Side-chain replacements in a nanobody against a trigger factor C-terminal domain

The target was a trigger factor C-terminal domain-containing protein from a marine sediment metagenome.

Target sequence: MTLIVNGEKIEDSIIQQEAERLRPSYEQAFKDMDPKEREAQLLDWSRENVIERVLINQEAKKNDDPIPEAPRARPESSCESSAH

Starting nanobody, numbered sequentially along the chain rather than by an antibody scheme: QVQLVESGGGLVQAGDSLRLSCAASGRTFSVRNMGWFRQAPGKERERVASIRLSSGSTDYADSVKGRFTISRDNAKRTLYLQMNTLKPEDTAVYYCAAIDQDINIYWGQGTQVTVSS

The two are predicted to dock like this:
Amino acid sequence: MTLIVNGEKIEDSIIQQEAERLRPSYEQAFKDMDPKEREAQLLDWSRENVIERVLINQEAKKNDDPIPEAPRARPESSCESSAH
Amino acid sequence: QVQLVESGGGLVQAGDSLRLSCAASGRTFSVRNMGWFRQAPGKERERVASIRLSSGSTDYADSVKGRFTISRDNAKRTLYLQMNTLKPEDTAVYYCAAIDQDINIYWGQGTQVTVSS
Repeated sequence: MTLIVNGEKIEDSIIQQEAERLRPSYEQAFKDMDPKEREAQLLDWSRENVIERVLINQEAKKNDDPIPEAPRARPESSCESSAH
Repeated sequence: QVQLVESGGGLVQAGDSLRLSCAASGRTFSVRNMGWFRQAPGKERERVASIRLSSGSTDYADSVKGRFTISRDNAKRTLYLQMNTLKPEDTAVYYCAAIDQDINIYWGQGTQVTVSS
């Protein structure tokens, strides 16, 4: 099944790679769960992780324009905060 | 890093009810699963109940099915354990646990529940 996140296709192999990364720790943590439910949950967990990672990467790419080199803690100029 | 703080433990009589609470803070957006565990003196820590946060699906140890209910309040990031029809064998320290996206497990400090006959 092909997963699409904001138009970006996610290959099943990426989901499976995530599942195998988690499997040692995951199966230890859920050793008492029914094996079928455990496997289904691992795949859901892996999809959730991959979707989140893709969304974060997409958000980071929205800053393709030049960005100030010295980020500051204080808010940006107030005269630009309400523009549409 | 996730911080967990349990409350609601105490001394009660057999047959009574108690409600445990667990307040979660920190990187809670990465948490995939939460649960309650308990440990009686001289015994291993055992899972009591868990909930998958994305689906709300719950799972219970056989010893507590029908008596205990796990639930959460999404707005307050609080996990609950409603414990009804308490028995002396439910006496233990109860721990809240959270499991993040990478299967790191975070524990609270625990709250004592003592059920006298």

Nothing here was measured: every structure and every effect on binding came from a prediction model.

The first trial, Ile99→Trp in the binder's CDR3, was predicted to be strongly deleterious. The isoleucine had packed against two aromatic residues of the target, Phe30 and Trp45. With tryptophan in its place, the model could no longer position the nanobody reliably, so there were no new contacts to read. A large, rigid indole probably needed more room than this site offered.

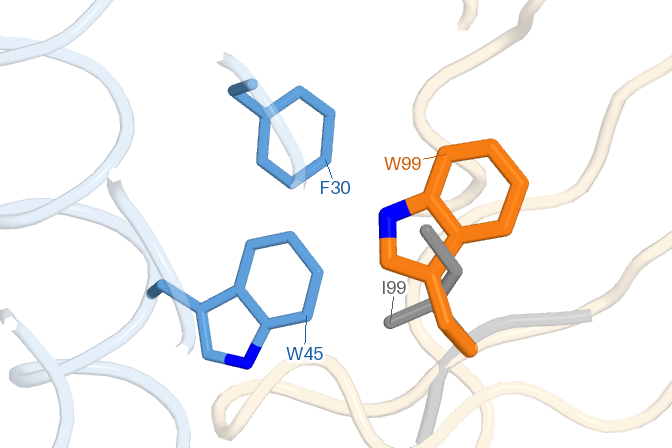
Ile99→Trp, with the variant laid onto the earlier design's pose, showing the old side chain in gray, the new one in orange, and target Phe30 and Trp45 in blue. Here and below, any dashes link polar atoms that lie close in one sampled model; the text counts only contacts that most of the models share.

In trial 2, Ile99→Thr at the same binder position brought a predicted loss. Threonine still lay against target Trp45 but gave up Phe30, and a new salt bridge from binder Arg47 to target Asp32 did not make up the difference. Threonine is branched like isoleucine but shorter and more polar, which suggested that the site needed enough hydrocarbon to touch both rings.

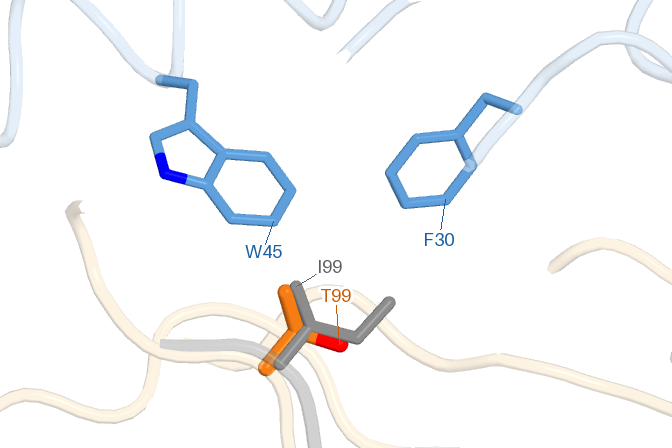
Ile99→Thr beside target Phe30 and Trp45.

Trial 3 made the replacement Gln101→Asn in CDR3, and the calculation rated it about neutral. Both residues formed backbone hydrogen bonds to target Trp45 and Asn49. Because these bonds ran through the main chain, shortening the side chain by a methylene apparently cost nothing. The starting design remained the running best.

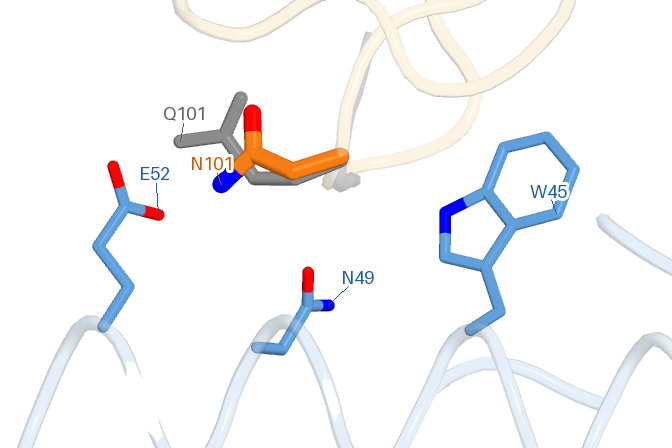
Gln101→Asn with target Trp45, Asn49 and Glu52.

Ile103→Met, also in CDR3, was predicted to diminish binding in trial 4. Methionine rested on the same target residues as isoleucine: Leu22, Ser25, Tyr26 and Trp45. Elsewhere, binder Arg32 lost its salt bridge to target Glu48, binder Gln101 lost its backbone bond to target Trp45, and binder Asp102 was no longer near the like charge of target Glu18. The longer, more flexible side chain may have shifted the loop enough to loosen neighboring bonds.

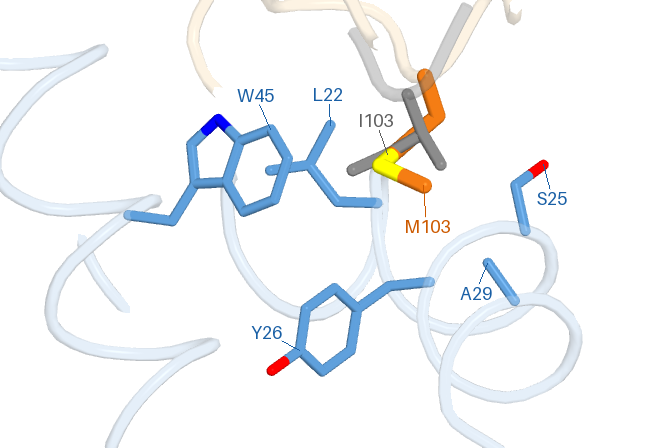
Ile103→Met among target Leu22, Ser25, Tyr26, Ala29 and Trp45.

Trial 5 tested Gln101→Ser in the binder, which left predicted binding essentially unchanged. Serine kept the backbone hydrogen bonds to target Trp45 and Asn49, just as asparagine had. Neither the length of the glutamine nor its amide group seemed to be needed.

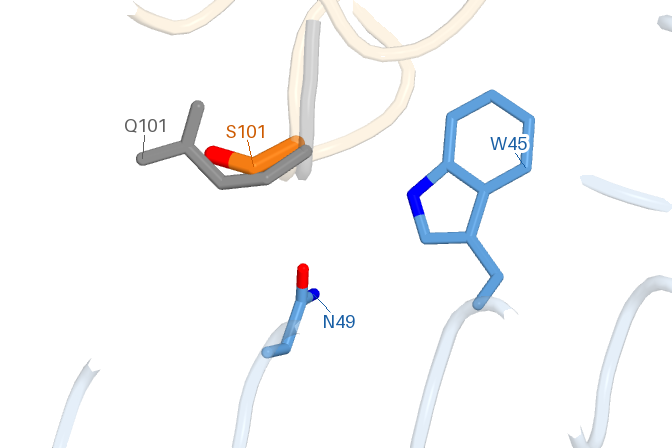
Gln101→Ser next to target Trp45 and Asn49.

With Arg52→Ser in CDR2, trial 6 gave a design far less likely to bind, by the model. The arginine had formed a salt bridge with target Glu48, whereas serine made no lasting contact with the target. Binder Arg32 lost its own bridge to that glutamate as well. Serine was probably too short to reach the target helix, leaving this part of the interface unsupported.

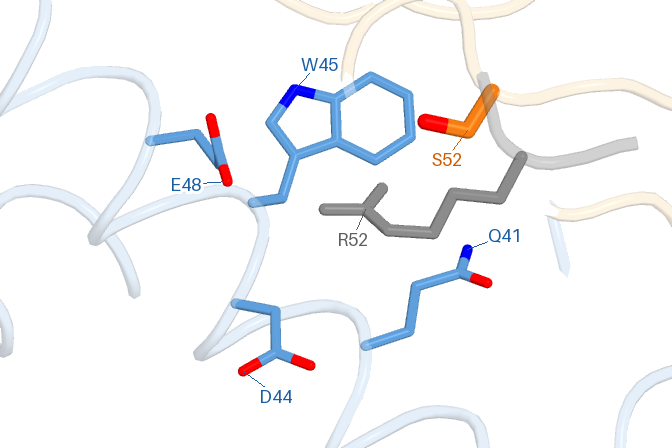
Arg52→Ser with target Gln41, Asp44, Trp45 and Glu48.

Trial 7, Asp102→Ser in CDR3, produced a large predicted loss. The aspartate had paired with target Arg21 while also sitting close to the negative charge of target Glu18. Serine shed both interactions and only grazed target Leu22. The salt bridge was evidently worth much more than any relief from the nearby repulsion.

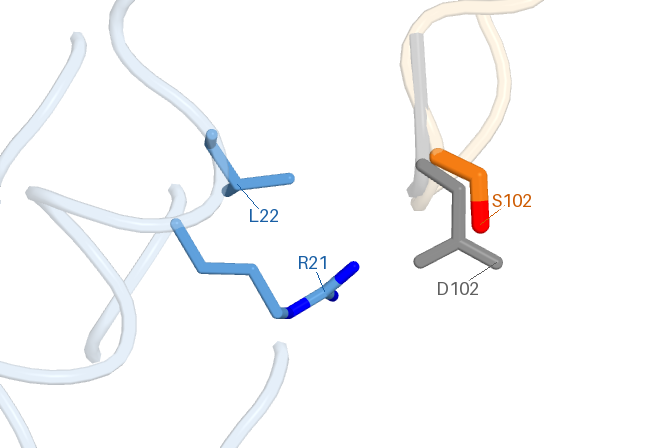
Asp102→Ser near target Arg21 and Leu22.

The binder replacement in trial 8, Ile103→Ser, was heavily disfavored by the calculation. Isoleucine had nestled against target Leu22, Ser25, Tyr26 and Trp45, and without it the model settled on no dependable arrangement of the complex. A small hydroxyl side chain would cover little of this largely hydrophobic patch, so the nanobody may have lost an anchor.

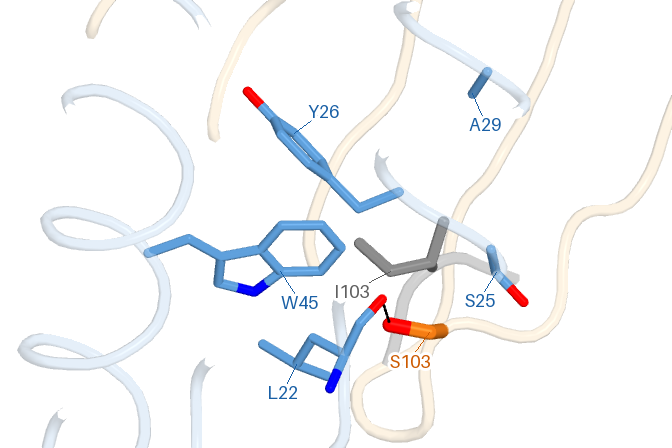
Ile103→Ser with target Leu22, Ser25, Tyr26, Ala29 and Trp45.

In trial 9, Asp100→Ala in CDR3 was predicted to diminish binding sharply. Aspartate and alanine each had only a glancing contact with target Trp45, so the contacts did not explain the result. An effect on the shape of the loop was possible but was not shown.

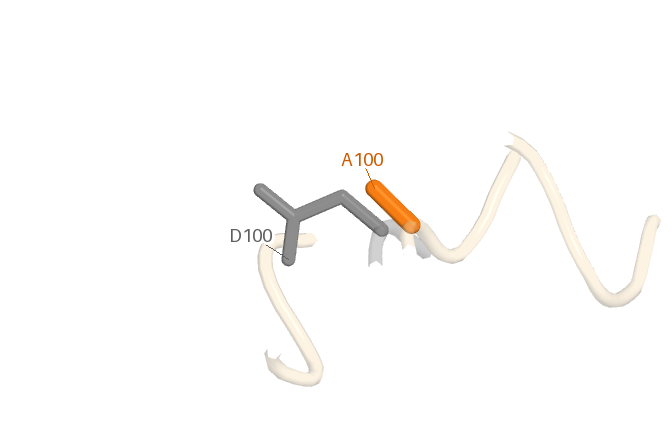
Asp100→Ala, with no target residue close enough to be drawn.

Trial 10 introduced Ile103→Val in the binder, a replacement predicted to be beneficial. Valine met the same target residues as isoleucine, Leu22, Ser25, Tyr26 and Trp45, so the contacts alone did not account for the gain. Taken with the methionine and serine results, it suggested a snug site suited to a compact, branched, nonpolar side chain. The Val103 design became the running best.

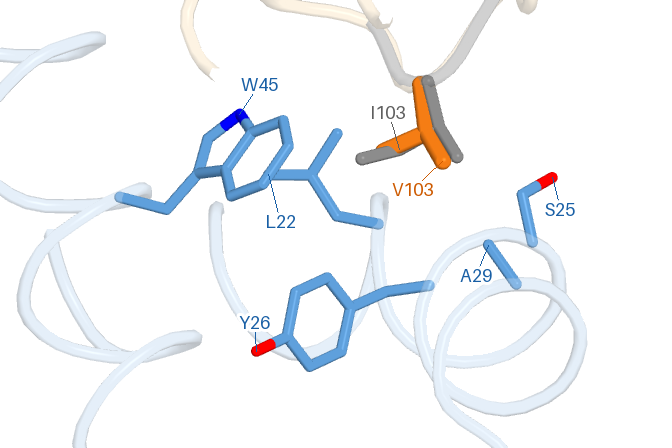
Ile103→Val among target Leu22, Ser25, Tyr26, Ala29 and Trp45.

On that background, Asp100→Tyr came out roughly neutral in the predictions of trial 11. Tyrosine, like aspartate, scarcely reached target Trp45. Binder Phe29 and Ser30 picked up packing and a hydrogen bond, respectively, with target Glu52, and binder Glu44 formed a salt bridge with target Lys31, while binder Arg52 lost its packing on target Trp45. A negative charge was thus apparently dispensable at position 100, though why tyrosine was tolerated when alanine had not been remained unclear. Aspartate was retained.

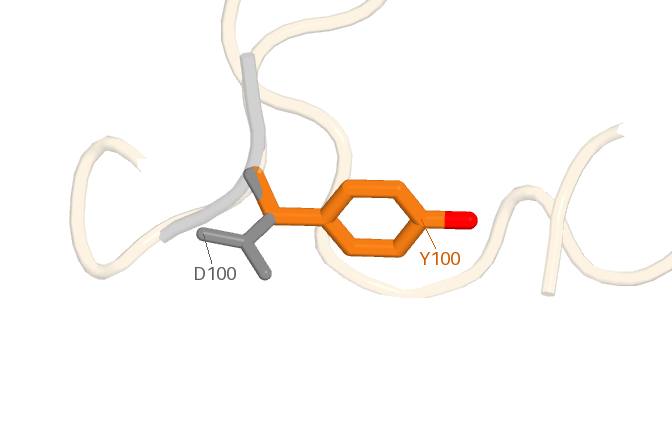
Asp100→Tyr, with no target residue near enough to appear.

Trial 12 repeated Asp102→Ser, now with Val103 beside it, and the predicted loss was again large. The salt bridge to target Arg21 gave way to faint contacts with target Arg21 and Leu22, and binder Val103 came off target Trp45. The ion pair may therefore also have helped to seat its hydrophobic neighbor.

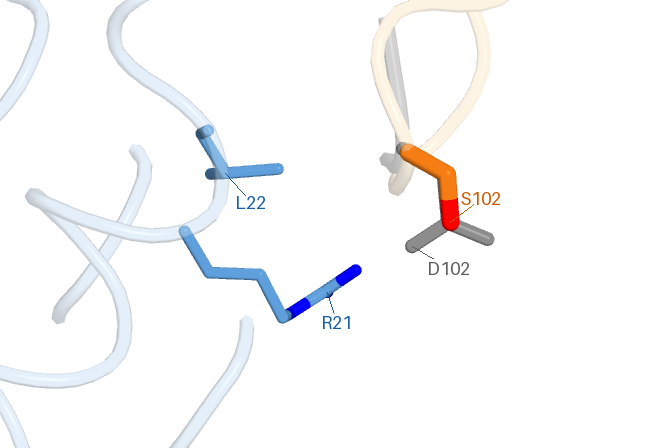
Asp102→Ser in the Val103 design, with target Arg21 and Leu22.

Ile99→Trp was likewise revisited in trial 13, where the calculation strongly disfavored it. Isoleucine had packed on target Phe30 and Trp45, and the tryptophan variant once more could not be placed with any certainty. Trimming binder residue 103 had apparently made no room for a large ring at 99.

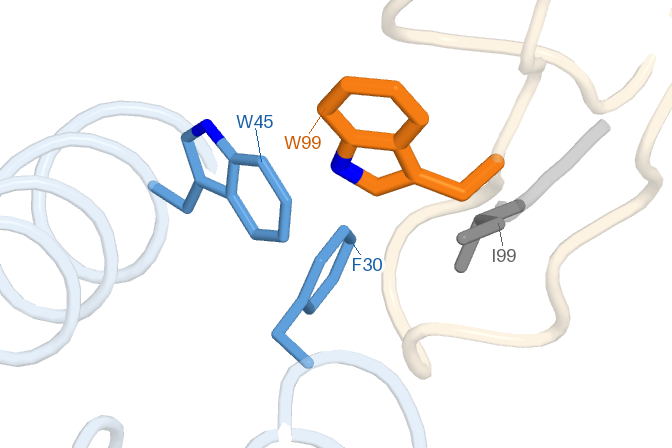
Ile99→Trp in the Val103 design, with target Phe30 and Trp45.

In trial 14, Gln101→Pro was predicted to boost binding. The backbone hydrogen bonds to target Trp45 and Asn49 survived, presumably through the carbonyl oxygen, since proline has no amide hydrogen to donate. Binder Arg47 also gained packing against target Met33. Asparagine and serine had kept the same bonds without benefit, so proline's advantage may have lain in stiffening CDR3 in a shape suited to the target. The running best now carried Pro101 and Val103.

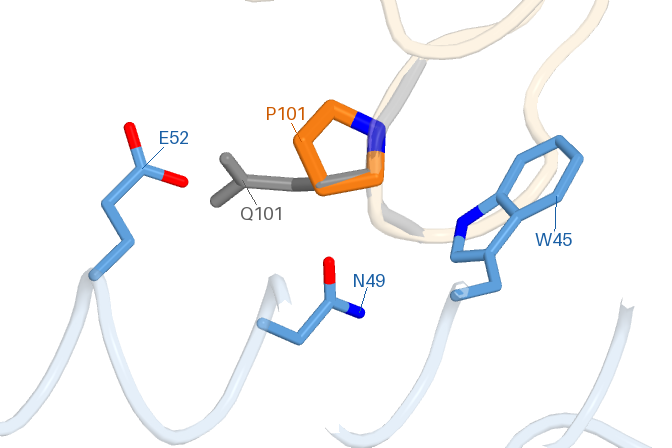
Gln101→Pro with target Trp45, Asn49 and Glu52.

Trial 15 turned to CDR1 with Arg32→His, which made the nanobody less likely to bind, by the model. The arginine had packed on target Trp45 and Glu48, formed salt bridges with target Glu48 and Glu52, and hydrogen-bonded to target Asn49. Histidine managed only the Trp45 packing and a hydrogen bond to Glu48. Being shorter and mostly uncharged, it seemed a poorer match for this acidic stretch of helix.

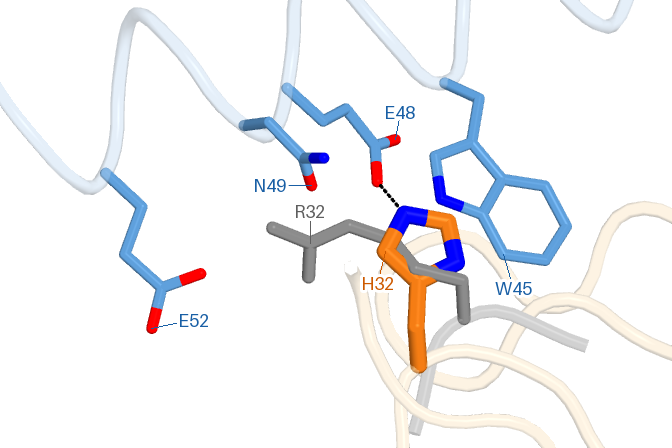
Arg32→His facing target Trp45, Glu48, Asn49 and Glu52.

The charge reversal Asp102→Arg in the binder was predicted to be severely deleterious in trial 16. Where aspartate had formed a salt bridge with target Arg21, the new residue put a positive charge next to it. Together with both serine trials, this pointed to a need for an acidic partner opposite that target arginine.

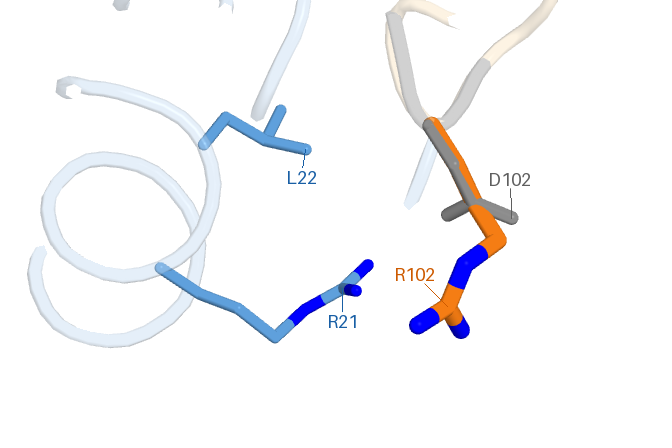
Asp102→Arg near target Arg21 and Leu22.

Trial 17, Arg52→Tyr in CDR2, yielded a predicted gain. In the running best, the arginine had packed on target Asp44 and formed a salt bridge with target Glu48. Tyrosine lay against target Gln41, Asp44 and Trp45, and hydrogen-bonded both to the backbone of Asp44 and Trp45 and to Glu48. This broader fit, from a flat ring tipped with a hydroxyl, appeared to outweigh the lost charge, even though binder Arg32 also gave up its bridge to target Glu48 and binder Arg47 its packing on target Met33. Tyr52 joined Pro101 and Val103 in the running best.

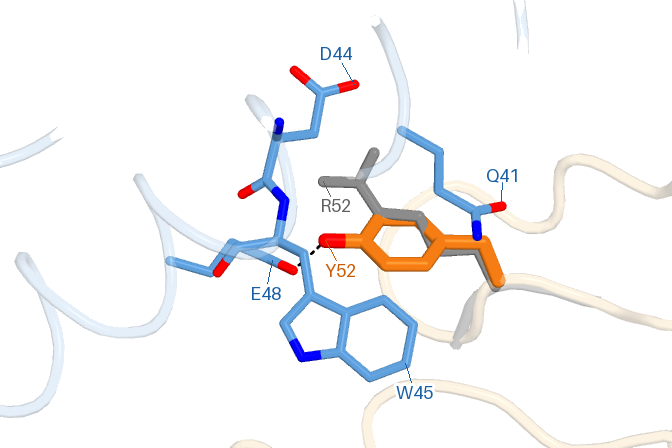
Arg52→Tyr against target Gln41, Asp44, Trp45 and Glu48.

Asp59→Ile, further along CDR2, made no clear difference to predicted binding in trial 18. Isoleucine kept the packing on target Met33 and removed a like charge near target Glu37. Binder Arg47 gained packing and a salt bridge with target Asp32, along with a hydrogen bond to the backbone of target Ala29. Against that, binder Glu44 lost its bridge to target Lys31, and binder Tyr52 its bond to the backbone of target Asp44. These shifts may simply have canceled out, and Asp59 stayed.

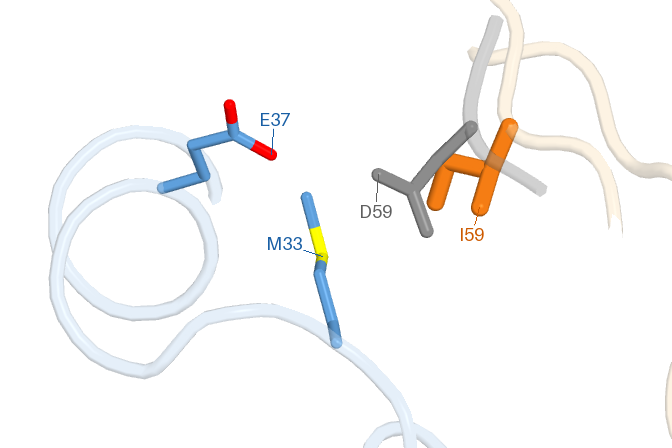
Asp59→Ile with target Met33 and Glu37.

In trial 19, the binder replacement Tyr52→Glu was disfavored by the calculation. Glutamate packed on and hydrogen-bonded to target Gln41 and Trp45, but it lacked tyrosine's contacts with target Asp44 and Glu48, and binder Pro101 lost its backbone bond to target Trp45. A carboxylate was probably ill suited to those acidic neighbors, with which both arginine and tyrosine had interacted. Tyrosine was kept.

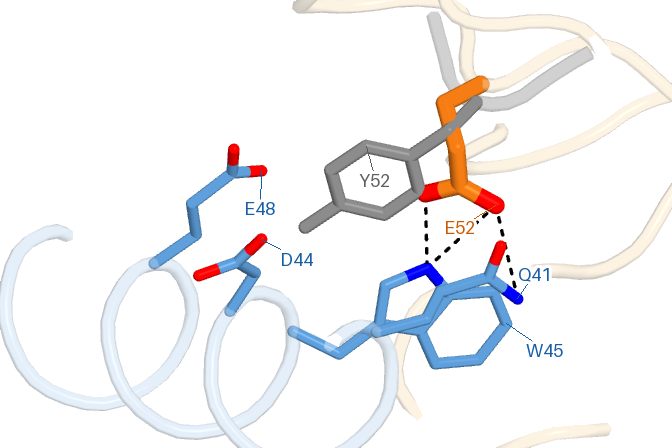
Tyr52→Glu in the binder, with target Gln41, Asp44, Trp45 and Glu48.

The best design overall was the one from trial 17, combining Arg52→Tyr, Gln101→Pro and Ile103→Val. By the model, it was far more likely to bind than the starting nanobody, and its interface was predicted with confidence.

Final sequence: QVQLVESGGGLVQAGDSLRLSCAASGRTFSVRNMGWFRQAPGKERERVASIYLSSGSTDYADSVKGRFTISRDNAKRTLYLQMNTLKPEDTAVYYCAAIDPDVNIYWGQGTQVTVSS

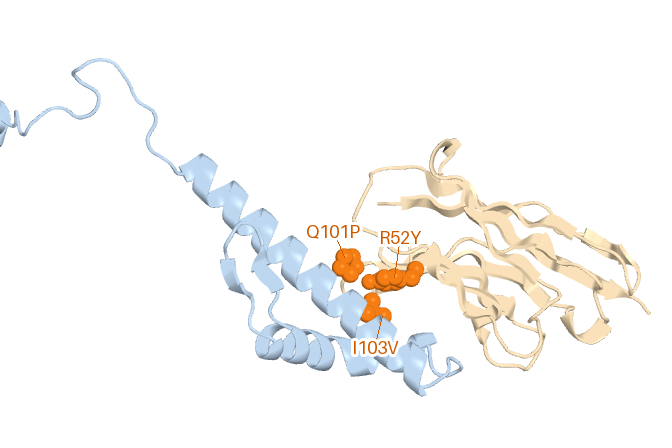
The whole final complex, with the target in pale blue, the binder in pale orange, and the side chains that differ from the start as orange spheres.

The predictions favored a binder built around target Trp45, which was contacted from all three CDRs by Arg32, Asn33, Tyr52, Ile99, Pro101 and Val103. The hydrophobic surface around it called for closely sized aliphatic residues: isoleucine at binder position 99, against target Phe30 and Trp45, and valine at 103, against target Leu22, Ser25, Tyr26 and Trp45. At 101, where the backbone did the bonding, proline was preferred, while glutamine, asparagine and serine were about equivalent.

Around that core, the calculation favored aspartate at binder position 102, opposite target Arg21, and arginine at 32, reaching target Asn49 and Glu52. At binder position 52 it preferred tyrosine, which could both pack along the target helix and hydrogen-bond to its Glu48. The remaining contacts included hydrogen bonds from binder Ser30 to target Glu52 and from binder Ser54 to target Glu48, and framework contacts from binder Glu44 to target Lys31 and from binder Arg47 to target Phe30, none of them tested by replacement. Binder position 59 accepted isoleucine, and 100 accepted tyrosine, without predicted benefit.

The binder replacements to avoid, by the model, were tryptophan or threonine at 99, methionine or serine at 103, serine or arginine at 102, histidine at 32, and serine or glutamate at 52. Alanine at 100 was also strongly disfavored, a warning that a residue with almost no target contact was not necessarily free to change.